An arginine midway along a helix marks the binding site on this target, a bacterial Smr domain-containing protein. The binder is a nanobody (VHH). Every structure here is computed, and every effect on binding comes from a model's assessment of the predicted interface rather than from measurement.

Target sequence: MAKLALDLHDIYNRGAAIESELNRVISQAVANKISVVEIIPGKGSGQLKKHVLRFLAQPEIKKLYHRLEKDDKNFGRIFVHFRF

Starting nanobody: EVQLVESGGGLVQPGGSLRLSCAASRFTIRNYFMYWVRQAPGKGLEWVSEISPVINYKKYPDSVKGRFTISRDNAKNTLYLQMNSLRPEDTAVYYCAASRDDPPSGSSGLNFDYRGQGTLVTVSS

In silico complex, binder last:
């Protein structure tokens, strides 16, 4: 199964880097027809997870993927599923 | 045979502007991370701009941010770099490059799938 992973844990305090990395991984998944992107927001207050979900809810991003899978039991991971 | 052909370089005075073009053939730039990189005399390659596939997210280093603008025209399969407020330190050979991955590969991020032959920009009084 083709899969990309983005671990945001190490860049949490660099907001511009977070936006850049989110755009990068989604762009790469669509361009290379990767079926799943795993986004790992890391530990914390949940602010990064909210940022990721807000990014994914943008109309121009939302139209690019099929569905989201949220796994709160595994470090609050978010799986972005694409259908090509 | 994939080709990237840059054009639009030349001699310009400080404070001036140039628009570089990069025409691509035998592949669709829409699906690639596209880059402008430059090499000043006696120096290594320096990343200057990037535009992501599909989403068209644009990135710039601080040295050119606010002065340079990357864009693409998918209908013409052409990448552009608008360079404003040019300075002598912008003098370099500018290359268009493409990669399926970002960073392209290796730790340096400069191993592109395709790179053009370059176009010379000289900023001098």
């Amino acid at each position: 199964m083709a899969k990309l992973a983005l671990d945001l844990h190490d860049i949490y305090n660099r907001g511009a880097a977070i936006e850049s990395e989110l755009n990068r991984v989604i762009s790469q998944a669509v361009a290379n027809k990767i079926s799943v992107v795993e986004i790992i927001p890391g530990k914390g207050s949940g602010q990064l997870k909210k940022h990721v979900l807000r990014f994914l809810a943008q109309p121009e991003i939302k139209k690019l993927y099929h569905r989201l899978e949220k796994d709160d039991k595994n470090f609050g991971r978010i799986f972005v599923h694409f259908r090509f | 045979e994939v080709q990237l052909v840059e054009s639009g370089g030349g001699l310009v005075q400080p404070g001036g502007s140039l628009r570089l073009s990069c025409a691509a053939s035998r592949f669709t730039i829409r699906n690639y991370f596209m880059y402008w990189v430059r090499q000043a005399p006696g120096k290594g390659l320096e990343w200057v701009s990037e535009i992501s596939p599909v989403i068209n997210y644009k990135k710039y280093p601080d040295s050119v941010k606010g002065r340079f603008t990357i864009s693409r025209d998918n209908a013409k399969n052409t990448l552009y770099l608008q360079m404003n407020s040019l300075r002598p330190e912008d003098t370099a050979v500018y290359y268009c490059a493409a990669s399926r991955d970002d960073p392209p590969s290796g730790s340096s991020g400069l191993n592109f799938d395709y790179r053009g032959q370059g176009t010379l920009v000289t900023v001098s009084s």

Numbering runs sequentially along each chain, with no antibody scheme. In the starting design, that arginine, target R24, touches binder F33 of CDR1 and D102 of CDR3. CDR2 lies along the same helix, from target S20 to A31, and reaches target I61 and L64 nearby. Each candidate is built on the best design so far, the incumbent, and compared with it.

## Candidate 1: S52H/Y57R

S52H/Y57R, in CDR2, is predicted to diminish binding sharply. In the incumbent, binder S52 hydrogen-bonds to target S27, and binder Y57 rests against target S20 and N23. The variant cannot be placed reliably. Histidine may crowd the helix and arginine may replace the ring poorly, but their effects cannot be separated.

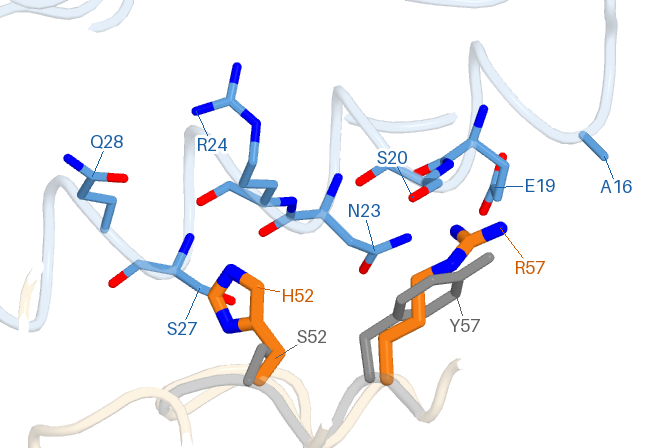
S52H/Y57R laid onto the earlier design's pose, with old side chains gray, new ones orange, and target residues including S20, N23 and S27 blue. In every panel, a dashed line is a polar contact in that particular model; the text counts only contacts that most of the models share.

## Candidate 2: K59H

K59H is also predicted to diminish binding greatly. Binder K59, in CDR2, only grazes target S20, yet with histidine the model finds no dependable arrangement. So faint a contact does not explain the loss.

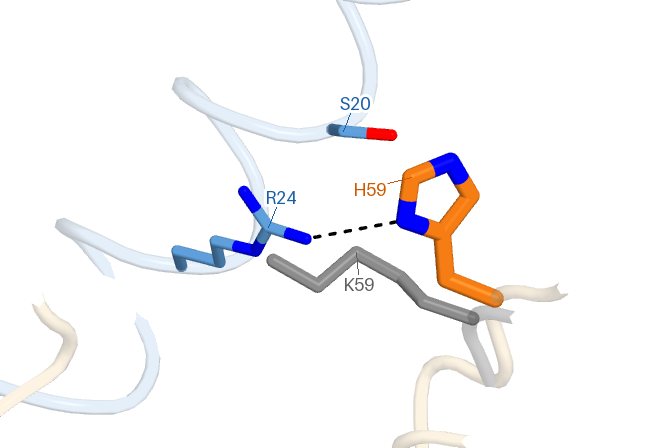
K59H beside target S20 and R24.

## Candidate 3: V54L/Y57F

The CDR2 pair V54L/Y57F is predicted to diminish binding. Leucine enlarges the side chain that meets target V30, while phenylalanine removes the hydroxyl from the ring beside target S20 and N23. The resulting pose is uncertain, and either mutation could be responsible.

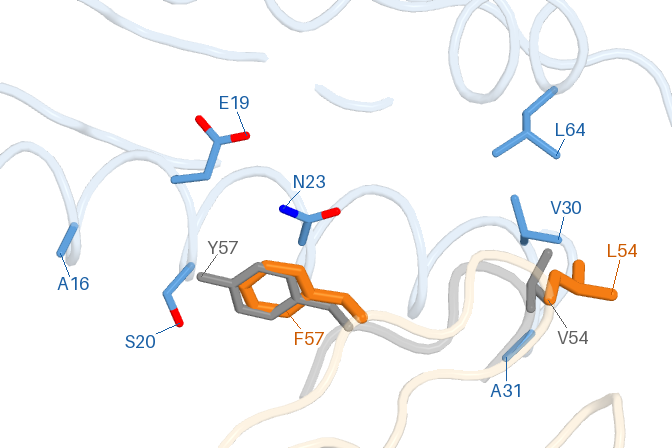
V54L/Y57F with target S20, N23, V30, A31 and L64.

## Candidate 4: S52T

S52T is predicted to boost binding and is carried forward. Threonine keeps the hydrogen bond to target S27 and adds packing against that residue, plausibly because its extra methyl group fills a small gap. Elsewhere, binder I55 gains contact with target N23, and binder F33 loses contact with target R24.

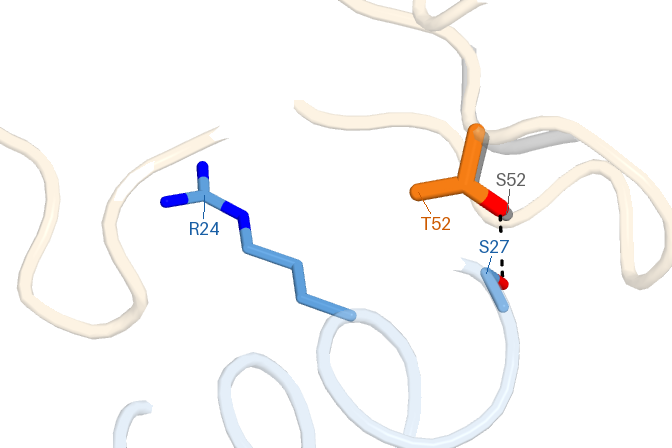
S52T next to target R24 and S27.

## Candidate 5: R100T

In CDR3, R100T is predicted to diminish binding severely. The incumbent's R100 hydrogen-bonds to target N32 and the backbone of target A31, while its own backbone bonds to target Q28. Threonine is probably too short to reach the arginine's side-chain partners, although the variant gives no trustworthy pose to inspect.

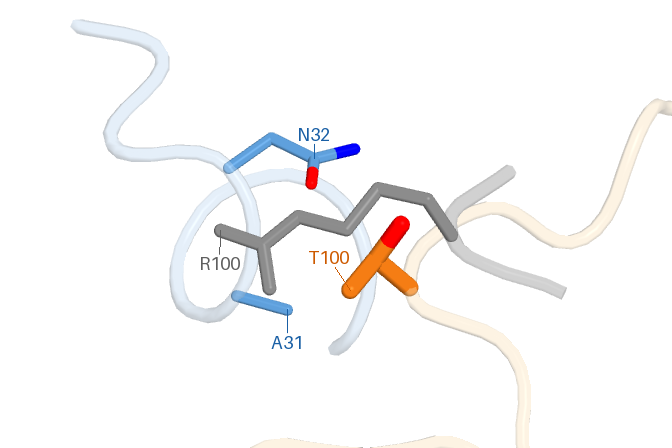
R100T near target A31 and N32.

## Candidate 6: D102P

D102P, also in CDR3, is predicted to boost binding, and this candidate becomes the incumbent. Binder D102 has a salt bridge to target R24 and a backbone hydrogen bond to target Q28. Proline trades these for packing against Q28, while binder F33 and T52 gain contact with R24. A stiffer loop and a closer fit may outweigh the lost polar bonds.

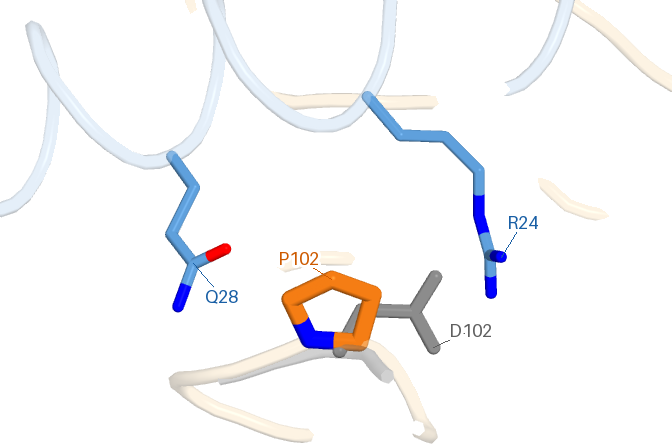
D102P with target R24 and Q28.

## Candidate 7: Y57T

Y57T is predicted to diminish binding by a wide margin. The incumbent's tyrosine spreads over target E19, S20 and N23, and with threonine the nanobody has no convincing placement. A short, branched side chain presumably cannot cover that stretch of helix.

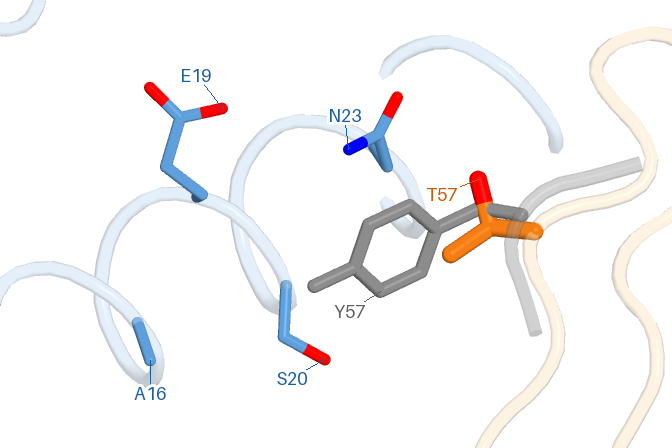
Y57T opposite target A16, E19, S20 and N23.

## Candidate 8: Y57L

Y57L is likewise predicted to diminish binding strongly. Leucine offers more nonpolar surface than threonine for target E19, S20 and N23, but the pose is again unresolved. Hydrophobicity alone seems a poor substitute for tyrosine's flat ring and hydroxyl.

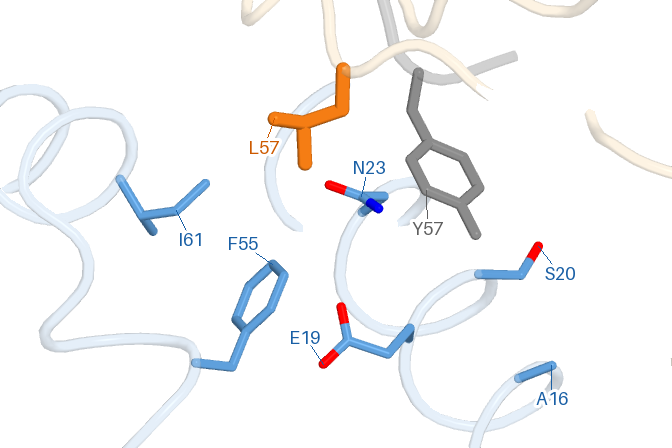
Y57L among target residues including E19, S20, N23 and I61.

## Candidate 9: P102G

P102G is predicted to diminish binding, so proline stays. Glycine gives up the packing against target Q28 and makes no lasting contact of its own, and neighbouring binder D101 loses its hydrogen bond to Q28. This fits the idea that proline both supplies surface and steadies the loop.

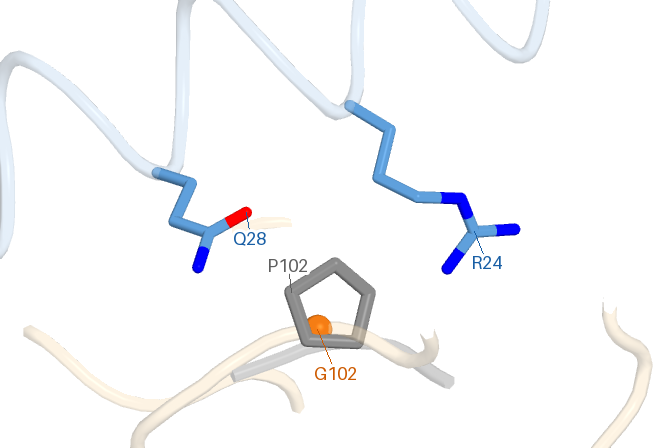
P102G beside target R24 and Q28.

## Candidate 10: V54Y/Y57H

Together, V54Y/Y57H is predicted to diminish binding steeply. Binder V54 nestles among target V30, A31 and L64, a nonpolar patch where tyrosine may be too large. Histidine meanwhile offers target E19, S20 and N23 a smaller, more polar ring. No reliable complex emerges, and the loss cannot be assigned to one mutation.

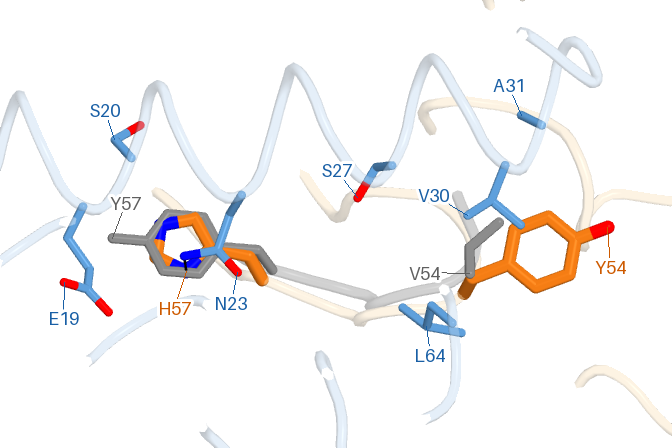
V54Y/Y57H with target E19, S20, N23, V30, A31 and L64.

## Candidate 11: P103E

P103E leaves predicted binding essentially unchanged and is not kept. Binder P103, in CDR3, just brushes target R24. The glutamate hydrogen-bonds to that arginine through its backbone and forms no salt bridge, suggesting that the added charge contributes little.

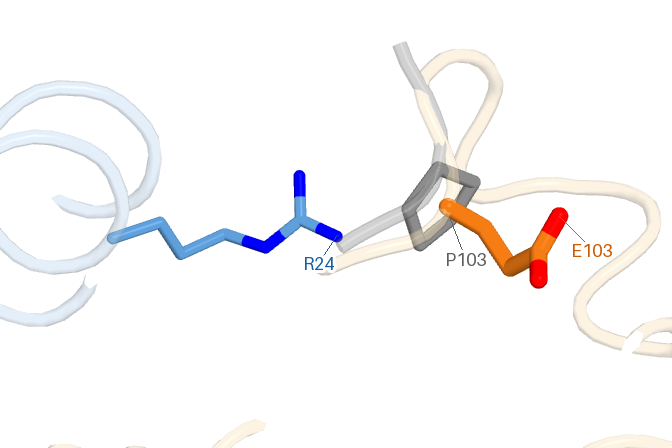
P103E next to target R24.

## Candidate 12: I55R

Back in CDR2, I55R is predicted to diminish binding heavily. Binder I55 sits among target N23, I26, S27, I61 and L64. Arginine instead forms salt bridges with target E19 and E60, hydrogen-bonds to target Q58, and lies against E60 and I61.

The surrounding contacts shift too. Binder T52 loses target R24 and exchanges its hydrogen bond to target S27 for one to N23, the backbone of binder V54 bonds to target N23 and S27, and binder N31 leaves target A31. The new polar bonds apparently cannot repay the loss of a well-fitted hydrophobic anchor.

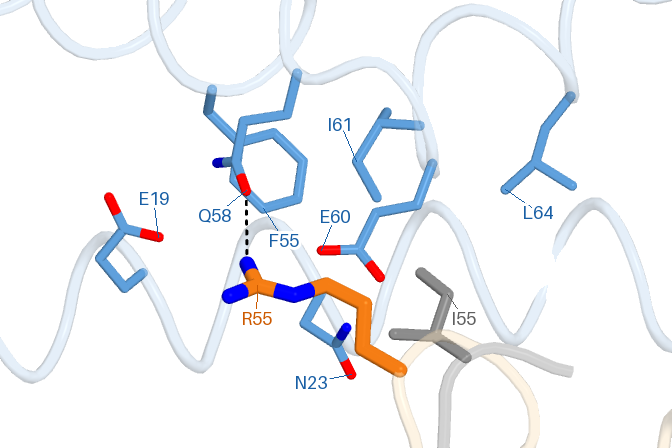
I55R amid target E19, N23, Q58, E60, I61 and L64.

## Candidate 13: D101T/S105R

The CDR3 pair D101T/S105R is predicted to boost binding, and both mutations join the incumbent. At binder position 101, hydrogen bonds to target Q28 and N32 give way to packing against Q28. Binder S105 hardly reaches target E21, whereas R105 forms salt bridges with target D10 and E21, hydrogen-bonds to the backbone of target D7, and lies against target I11 and E21. A long, positive side chain suits this acidic patch and may explain the gain, but neither mutation is tested alone.

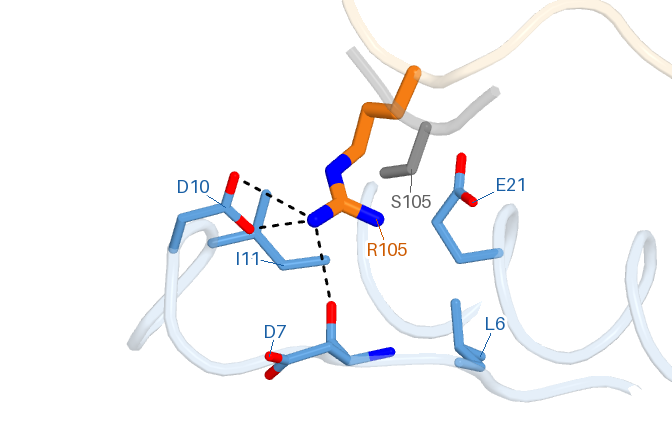
S105R with target D7, D10, I11 and E21.

## Candidate 14: Y57L

On the updated incumbent, Y57L is again predicted to diminish binding greatly. This time the contacts are readable: leucine retains target N23 but loses target S20. Binder K59 also loses S20, and binder T52 no longer packs against target R24 and S27. The tyrosine may therefore help seat its CDR2 neighbours.

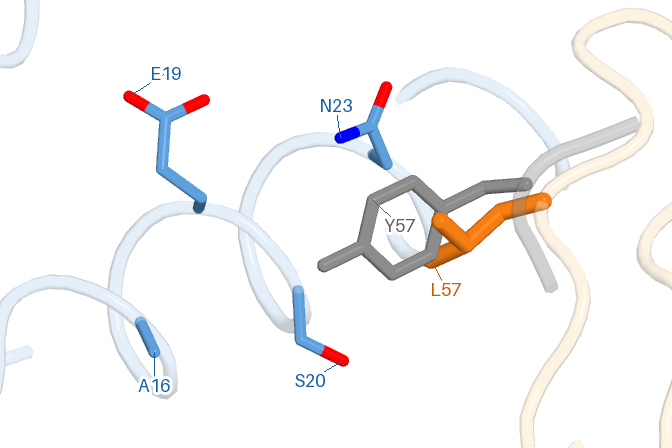
Y57L facing target A16, E19, S20 and N23.

## Candidate 15: F33Y/R105Y

F33Y/R105Y is predicted to diminish binding drastically. The first mutation adds a hydroxyl to the CDR1 ring that touches target R24 and Q28. The second removes the positive charge paired with target D10 and E21. Lost salt bridges are a plausible cause, but the pose is unreliable and F33Y may share the blame.

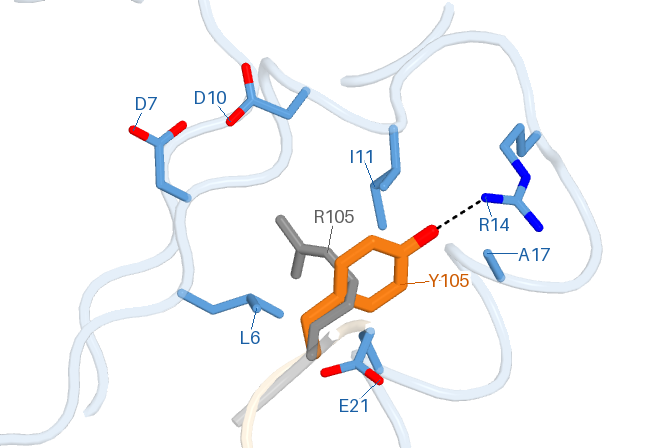
R105Y near target D7, D10, I11 and E21.

## Candidate 16: P53A

P53A, in CDR2, is predicted to diminish binding. Alanine preserves the backbone hydrogen bond to target S27 but lacks the ring's packing against target S27 and A31. Binder N31, T52 and V54 also lose packing against target A31, S27 and L64, respectively. Binder F33 picks up target S27 and binder R100 bonds to the backbone of target A31, but these gains appear insufficient.

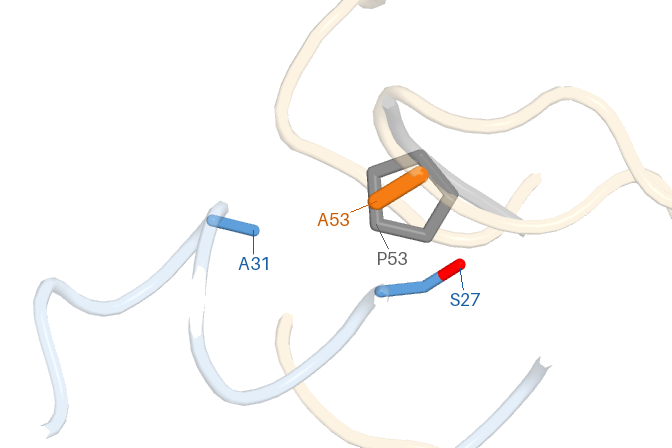
P53A beside target S27 and A31.

## Candidate 17: P103A

With P103A, predicted binding stays about level, and the incumbent stands. In this background, proline and alanine both make a backbone hydrogen bond to target R24. As with glutamate earlier, the side chain seems to matter little.

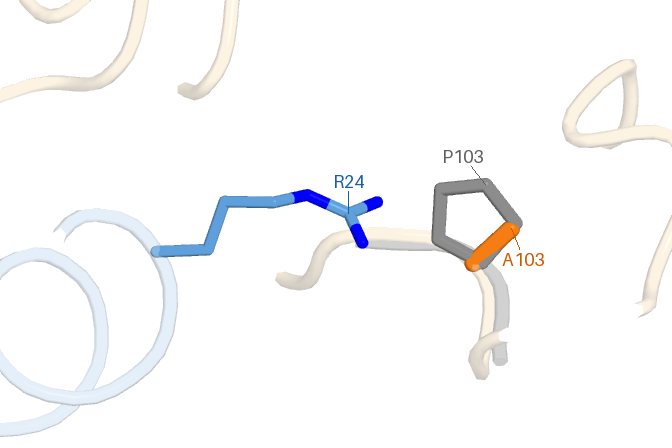
P103A alongside target R24.

## What the target wants

The best design is candidate 13, which carries S52T/D101T/D102P/S105R. Together these mutations are predicted to boost binding greatly over the start, and the interface is modelled with confidence.

Final nanobody: EVQLVESGGGLVQPGGSLRLSCAASRFTIRNYFMYWVRQAPGKGLEWVSEITPVINYKKYPDSVKGRFTISRDNAKNTLYLQMNSLRPEDTAVYYCAASRTPPPRGSSGLNFDYRGQGTLVTVSS

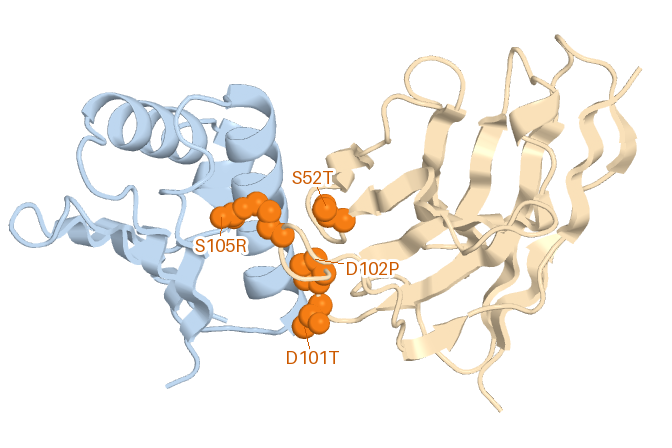
The whole final complex, with the target pale blue, the binder pale orange, and side chains that differ from the start as orange spheres.

The predictions favor a CDR2 that fits closely along the target helix. Binder T52 offers target S27 both a hydroxyl and packing surface, and binder P53 sets its ring against target S27 and A31. The nonpolar binder residues V54 and I55 cover target I26, V30, I61 and L64. Tyrosine is preferred at binder position 57, over target S20 and N23, and lysine is preferred to histidine at 59.

In CDR3, the predictions favor a long hydrogen-bond donor, R100, for target N32, and a rigid P102 against target R24 and Q28, which F33 of CDR1 also touches. Binder T101 and R105 are favored as a pair, with the arginine reaching the acidic target residues D10 and E21. Binder position 103 bonds through its backbone and tolerates proline, alanine or glutamate.

The changes to avoid in the binder, on these predictions, are arginine in place of hydrophobic I55, smaller nonaromatic side chains at 57, a short side chain at 100, and loss of the proline at 53 or 102. New salt bridges appear useful when they extend the interface and leave its existing packing intact.